# Replacements in a minibinder against Psb28

The target is the photosystem II reaction center Psb28 protein from Synechococcus sp.

Target sequence: MATIEFSPGIPEVPTQVRLLKSKTGKRGSAIFRFEELKSDTQSILGMRMIDEEGELTTRNIKAKFLNGEFKALEVIYDMETEAEWERFLRFMERFSAANQMGMA

Starting binder sequence: GPPRYSLLVLNEKGEPLAFIEDLSEDDMRFYASAYTSYDDGTKRIPEERAKVKVYEDTPESRAYLKRLQKQYPDVIFFIKVDRGWFLFNQ

All structures and effects on binding described here are computed by a prediction model, not measured in a laboratory.

1. The first candidate changes the binder's Phe77 to Ile, Ile79 to Glu and Phe86 to Ser. It comes out ahead of the start in the prediction and becomes the working design. These strand positions keep their backbone hydrogen bonds to target Lys23, Lys21 and Gly102, respectively. Ser86 gives up the ring's packing against target Gly102, Met103 and Ala104, which appears dispensable. Glu79 lies against target Lys23, where its opposite charge may help, though no replacement can be credited alone.

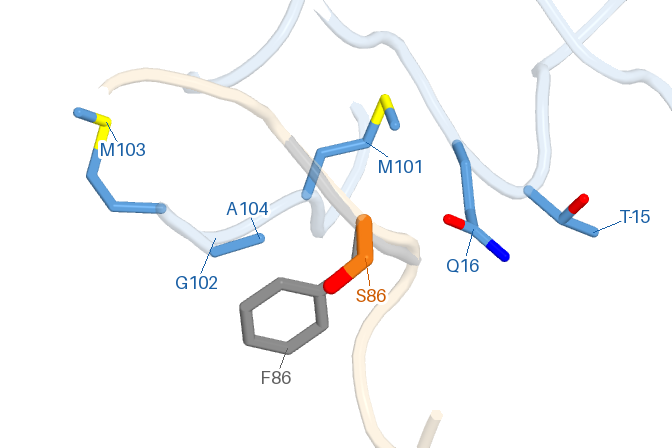
Phe86 to Ser near target Gly102, Met103 and Ala104, with the old side chain gray, the new one orange and target residues blue. The close-ups each come from a single predicted structure, whose polar contacts are dashed; the text counts only contacts that most of the models share.

2. Asp26 to Glu, Gly41 to Asp and Gly84 to Asn give a poorer predicted binder than the working design. Helix position 26 keeps its salt bridge to target Arg18, and loop position 41 still has no steady partner. Asn84 adds a side chain against that arginine, while binder Ser33 and Glu79 lose contacts with target lysines. Those indirect losses may explain the setback.

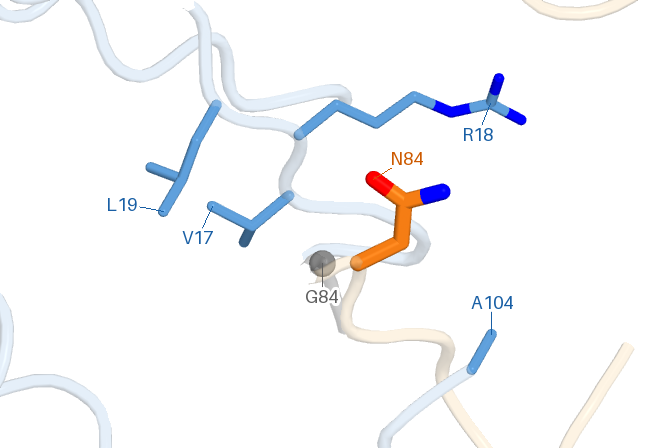
Gly84 to Asn beside target Arg18 and Ala104.

3. With Thr36 to Gln, Ile76 to Thr and Phe88 to Leu, all in loops, the prediction is about level, and the working design stays. Position 36 still only grazes the target, and Thr76 adds a hydrogen bond to target Arg27 without evident benefit. Leu88 reproduces the phenylalanine's contacts with target Gln100 through Gly102, suggesting that a ring is unnecessary there.

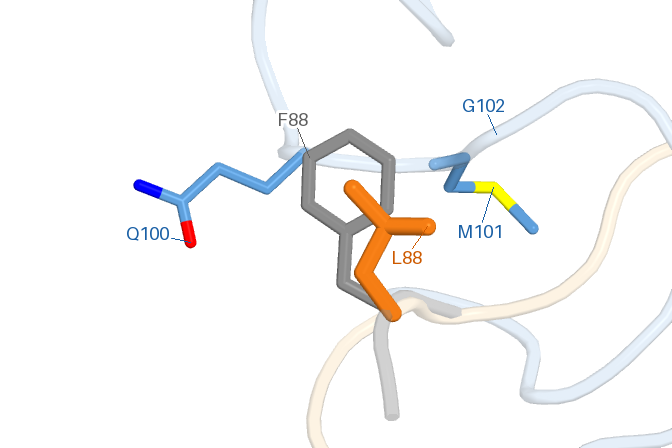
Phe88 to Leu beside target Gln100, Met101 and Gly102.

4. Changing Glu21 to Tyr, Phe30 to Glu and Phe88 to Leu puts the candidate far behind in the prediction. From the helix, Phe30 covers target Gln16, Arg18, Ile31 and Arg33; glutamate retains only Arg18 and brings negative charge near target Glu74. Tyr21 loses the salt bridge to target Lys23. Since Leu88 is tolerated in candidate 3, the other two replacements are the likelier causes.

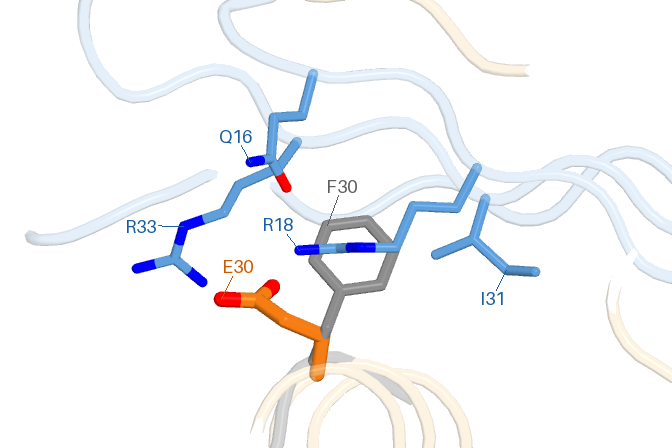
Phe30 to Glu among target Gln16, Arg18, Ile31 and Arg33.

5. The candidate combining Phe30 to Leu, Ile77 to Ser and Ser86 to Arg is a much poorer predicted binder. Leu30 no longer reaches target Gln16, whereas Ser77 preserves its position's contacts. Arg86 hydrogen-bonds to target Gln16 but approaches the positive target Arg18, which loses its salt bridge with binder Asp26. Reduced packing and charge repulsion could both contribute.

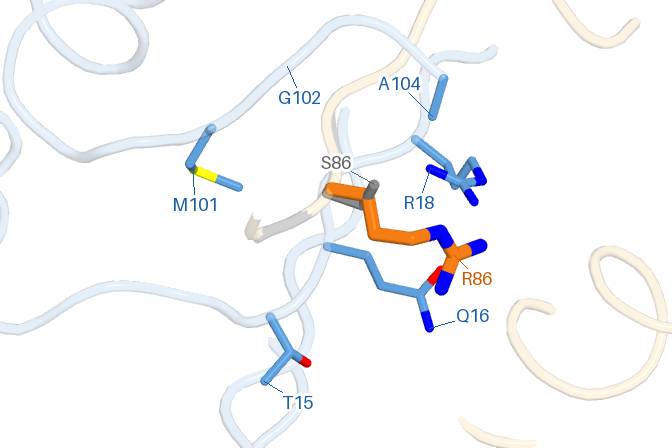
Ser86 to Arg near target Gln16, Arg18 and Gly102.

6. Phe78 to Leu, Trp85 to Tyr and Phe88 to His together come out behind in the prediction. On their strands, Leu78 loses target Gly28 and Ser29, and Tyr85 keeps its backbone bond to target Val17 but falls short of target Leu19. His88 adds a hydrogen bond to target Gln100. The smaller side chains at 78 and 85 probably fill their sites less completely.

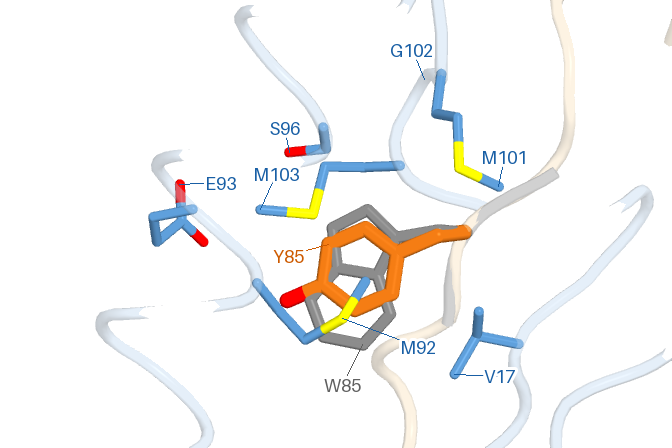
Trp85 to Tyr among target Val17, Met92, Met101 and Met103.

7. Next come Tyr31 to Gln, Trp85 to Ile and Gln90 to Tyr, and the candidate falls far behind in the prediction. Helix residue Gln31 keeps target Leu20 but loses target Arg18, Leu19 and Ile31. Ile85 loses target Leu19, Ser96 and Met103, along with the backbone bond to target Val17. Stripping aromatic rings from two largely hydrophobic patches plausibly outweighs the terminal Tyr90's new contact with target Ala104.

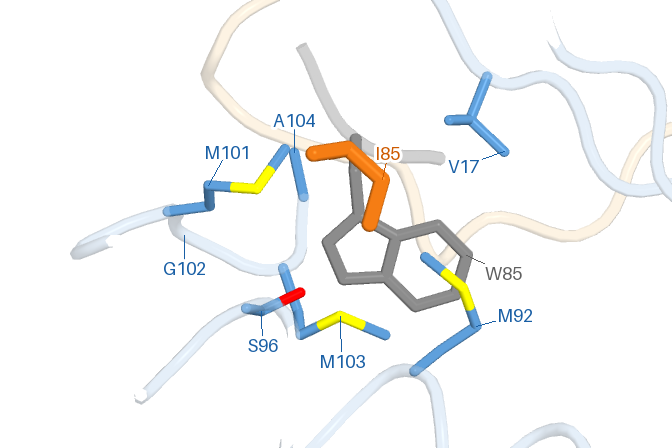
Trp85 to Ile among target Val17, Met92 and Met101.

8. Gly41 to Leu, Ile76 to Thr and Leu87 to His leave predicted binding essentially unchanged and are not kept. Leu41 reaches target Thr41 and Ala63, and Thr76 again hydrogen-bonds to target Arg27. His87 shifts its packing from target Thr15 to Val13 while preserving the strand's backbone bond. The added contacts bring no net advantage, for no obvious reason.

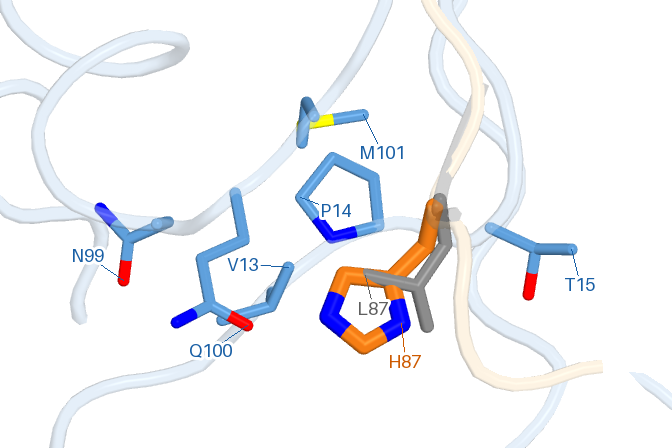
Leu87 to His beside target Val13, Pro14 and Thr15.

9. A candidate with Ile76 to Pro, Glu79 to His and Phe88 to Lys runs about even in the prediction, so the working design stands. Pro76 keeps target Arg27 but loses target Ser22, and His79 retains the glutamate's contacts. Lys88 touches only target Gly102 and forfeits its backbone bond. Either these losses matter little, or new packing by binder Ala34, Ser37 and Tyr38 compensates.

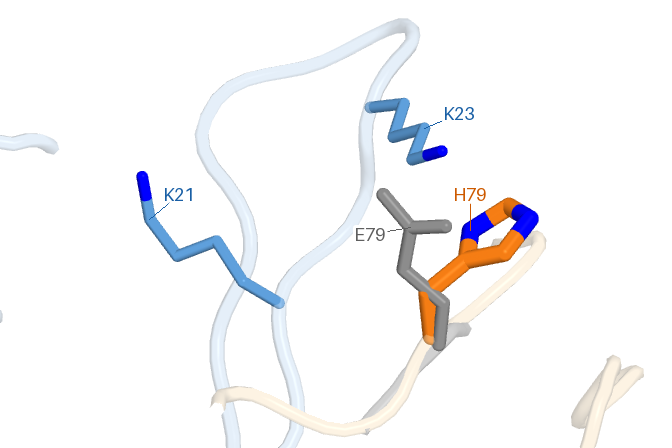
Glu79 to His beside target Lys21 and Lys23.

10. Ile77 to Asp, Glu79 to Gln and Ser86 to Thr make a poorer predicted binder. All three strand positions keep their backbone bonds, and 77 and 79 still rest against target Lys23. With mixed gains and losses elsewhere, the contacts do not explain this result.

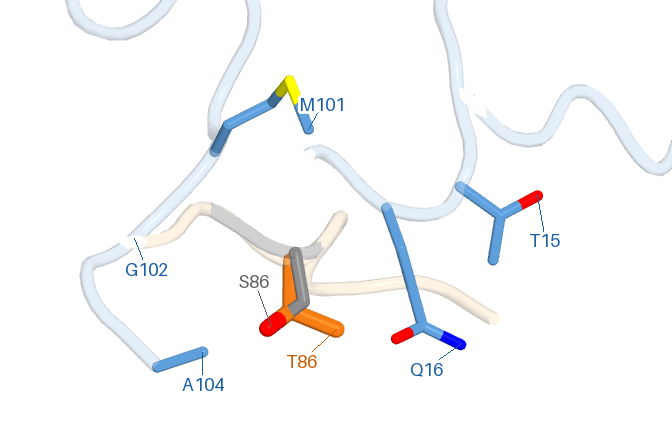
Ser86 to Thr near target Gln16 and Gly102.

11. With Asp27 to Glu, Ile76 to Arg and Gly84 to Met, the candidate comes out behind in the prediction. Met84 settles against target Gln16 and Arg18, but binder helix positions 26 and 27 both lose their salt bridges to that arginine. Arg76 also places positive charge beside target Arg27. Poorer charge matching is a reasonable reading.

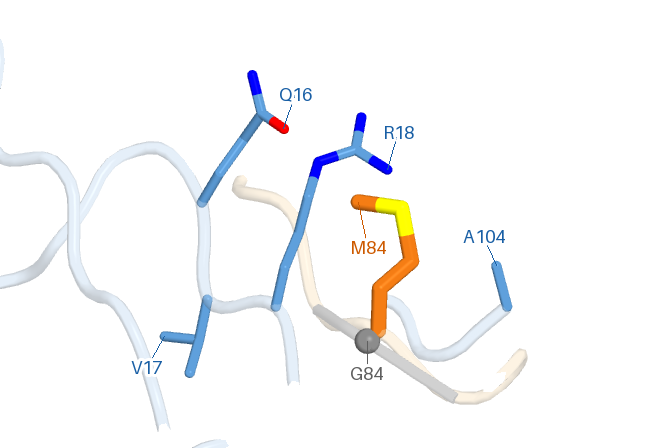
Gly84 to Met beside target Gln16, Arg18 and Ala104.

12. The replacements Asp39 to Tyr, Val81 to Met and Arg83 to Met, all in loops, yield a poorer predicted binder. Tyr39 trades target Lys64 and a hydrogen bond to the target Phe65 backbone for target Arg59 and Asn60. Met81 loses target Leu20, and Met83 moves from target Leu89 and Met103 to Leu19. The original side chains may simply fit better, but their contributions cannot be separated.

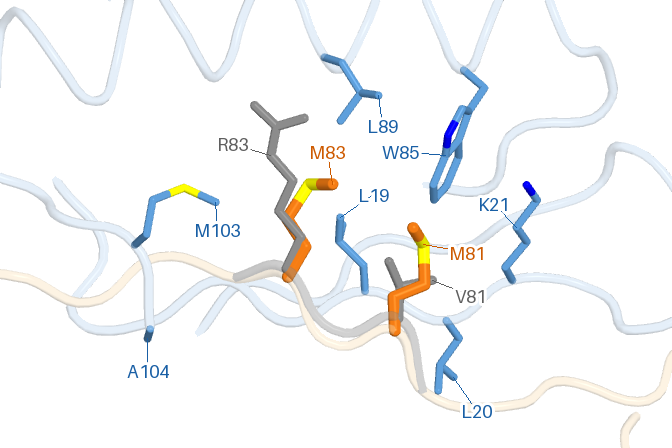
Val81 to Met and Arg83 to Met near target Leu19, Leu20, Leu89 and Met103.

13. Ser33 to Asp, Ile76 to Pro and Ser86 to His leave the candidate slightly behind in the prediction. On the helix, Asp33 gains salt bridges to target Arg33 and Lys64, but sets an acid beside target Glu74, formerly the serine's hydrogen-bond partner. That repulsion may offset the gains. Pro76 again loses target Ser22, while His86 adds contacts with target Met103 and Ala104.

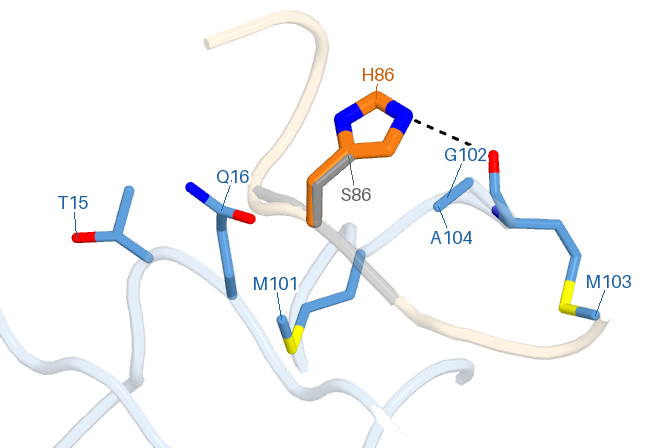
Ser86 to His beside target Gly102, Met103 and Ala104.

14. Tyr31 to Phe, Thr36 to Asp and Ile76 to Pro give a slightly better predicted binder, which becomes the working design. Phe31 loses the hydrogen bond to the target Leu19 backbone but still covers target Arg18, Leu20 and Ile31, so the ring seems to matter more than the hydroxyl. Asp36 only brushes target Lys62 and Lys64, though its charge suits them. Near Pro76, binder Phe78 gains target Ser22 and Arg27 while losing Ser29, and binder Glu79 forms a salt bridge with target Lys23. Any of these could supply the small gain.

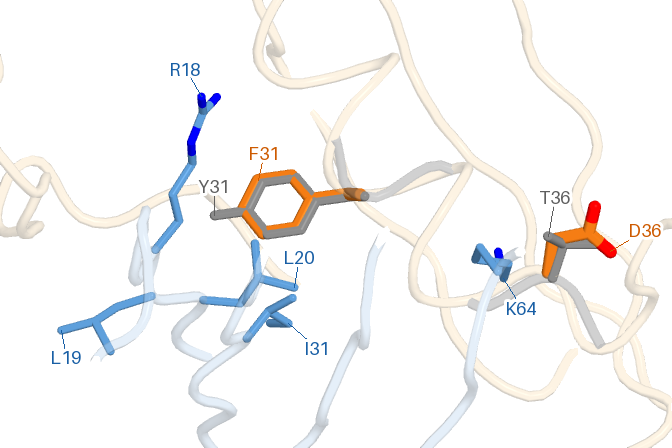
Tyr31 to Phe and Thr36 to Asp with target Arg18, Leu20, Ile31 and Lys64.

15. Changing Pro46 to Gly, Glu47 to Gly and Gly84 to Asp puts the candidate ahead in the prediction, and all three are carried forward. Pro46 has no steady target contact, whereas Gly46 pairs with the backbone of target Ile61; binder Gly41 now does likewise with target Phe65. Removing proline's constraint may let this strand align with the target's. Asp84 lies against target Arg18, as Asn and Met do in earlier candidates, but brings a complementary charge. Either region could be responsible.

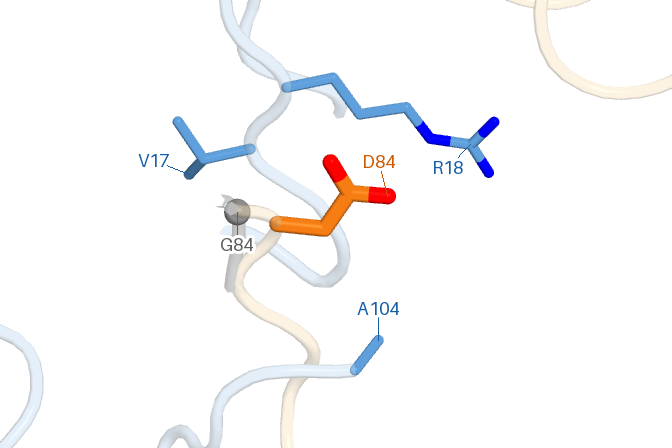
Gly84 to Asp beside target Val17, Arg18 and Ala104.

16. With Tyr35 to Phe, Lys43 to Leu and Phe88 to Lys, predicted binding holds about steady, and the working design is retained. Helix residue Phe35 covers target Leu20, Ile31 and Ile76 just as tyrosine does. Leu43 keeps its backbone bond to target Ala63 and adds packing against target Phe65. Lys88 largely disengages, again suggesting that this position contributes little.

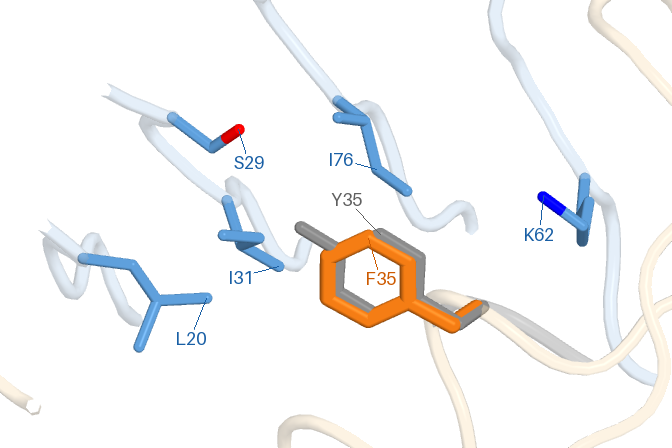
Tyr35 to Phe among target Leu20, Ile31 and Ile76.

The best design overall is candidate 15, which accumulates the replacements of candidates 1, 14 and 15. It is a far better predicted binder than the start, and its interface is modelled with confidence.

Final binder sequence: GPPRYSLLVLNEKGEPLAFIEDLSEDDMRFFASAYDSYDDGTKRIGGERAKVKVYEDTPESRAYLKRLQKQYPDVPIFEKVDRDWSLFNQ

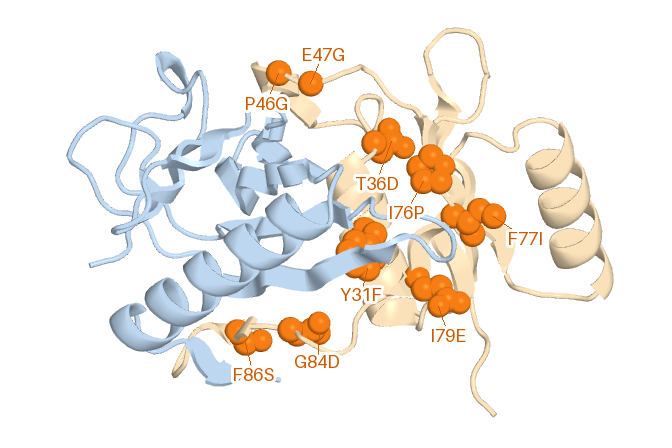
The final complex, with the target pale blue, the binder pale orange and side chains that differ from the start as orange spheres.

For this target, the predictions favor extensive backbone pairing: binder residues 77 to 81 along target Leu19 to Lys23, binder 84 to 88 between target Thr15 to Val17 and Gln100 to Ala104, and binder 41 to 46 along target Ile61 to Phe65. Although replacements are only tested in groups, the pattern points to large aromatics as anchors. These are binder Trp85 in the methionine-rich pocket, Phe78 beside target Leu20, and rings at helix positions 30, 31 and 35 around target Ile31, where hydroxyls appear optional.

The predictions also favor aspartates at binder 26, 27 and 84 around target Arg18, and glutamates at binder 21 and 79 near target Lys23. They disfavor shrinking the aromatic anchors, placing positive charge near target Arg18 or Arg27, and placing acids beside target Glu74. Binder position 88 is permissive, and extra contacts alone do not reliably improve predicted binding.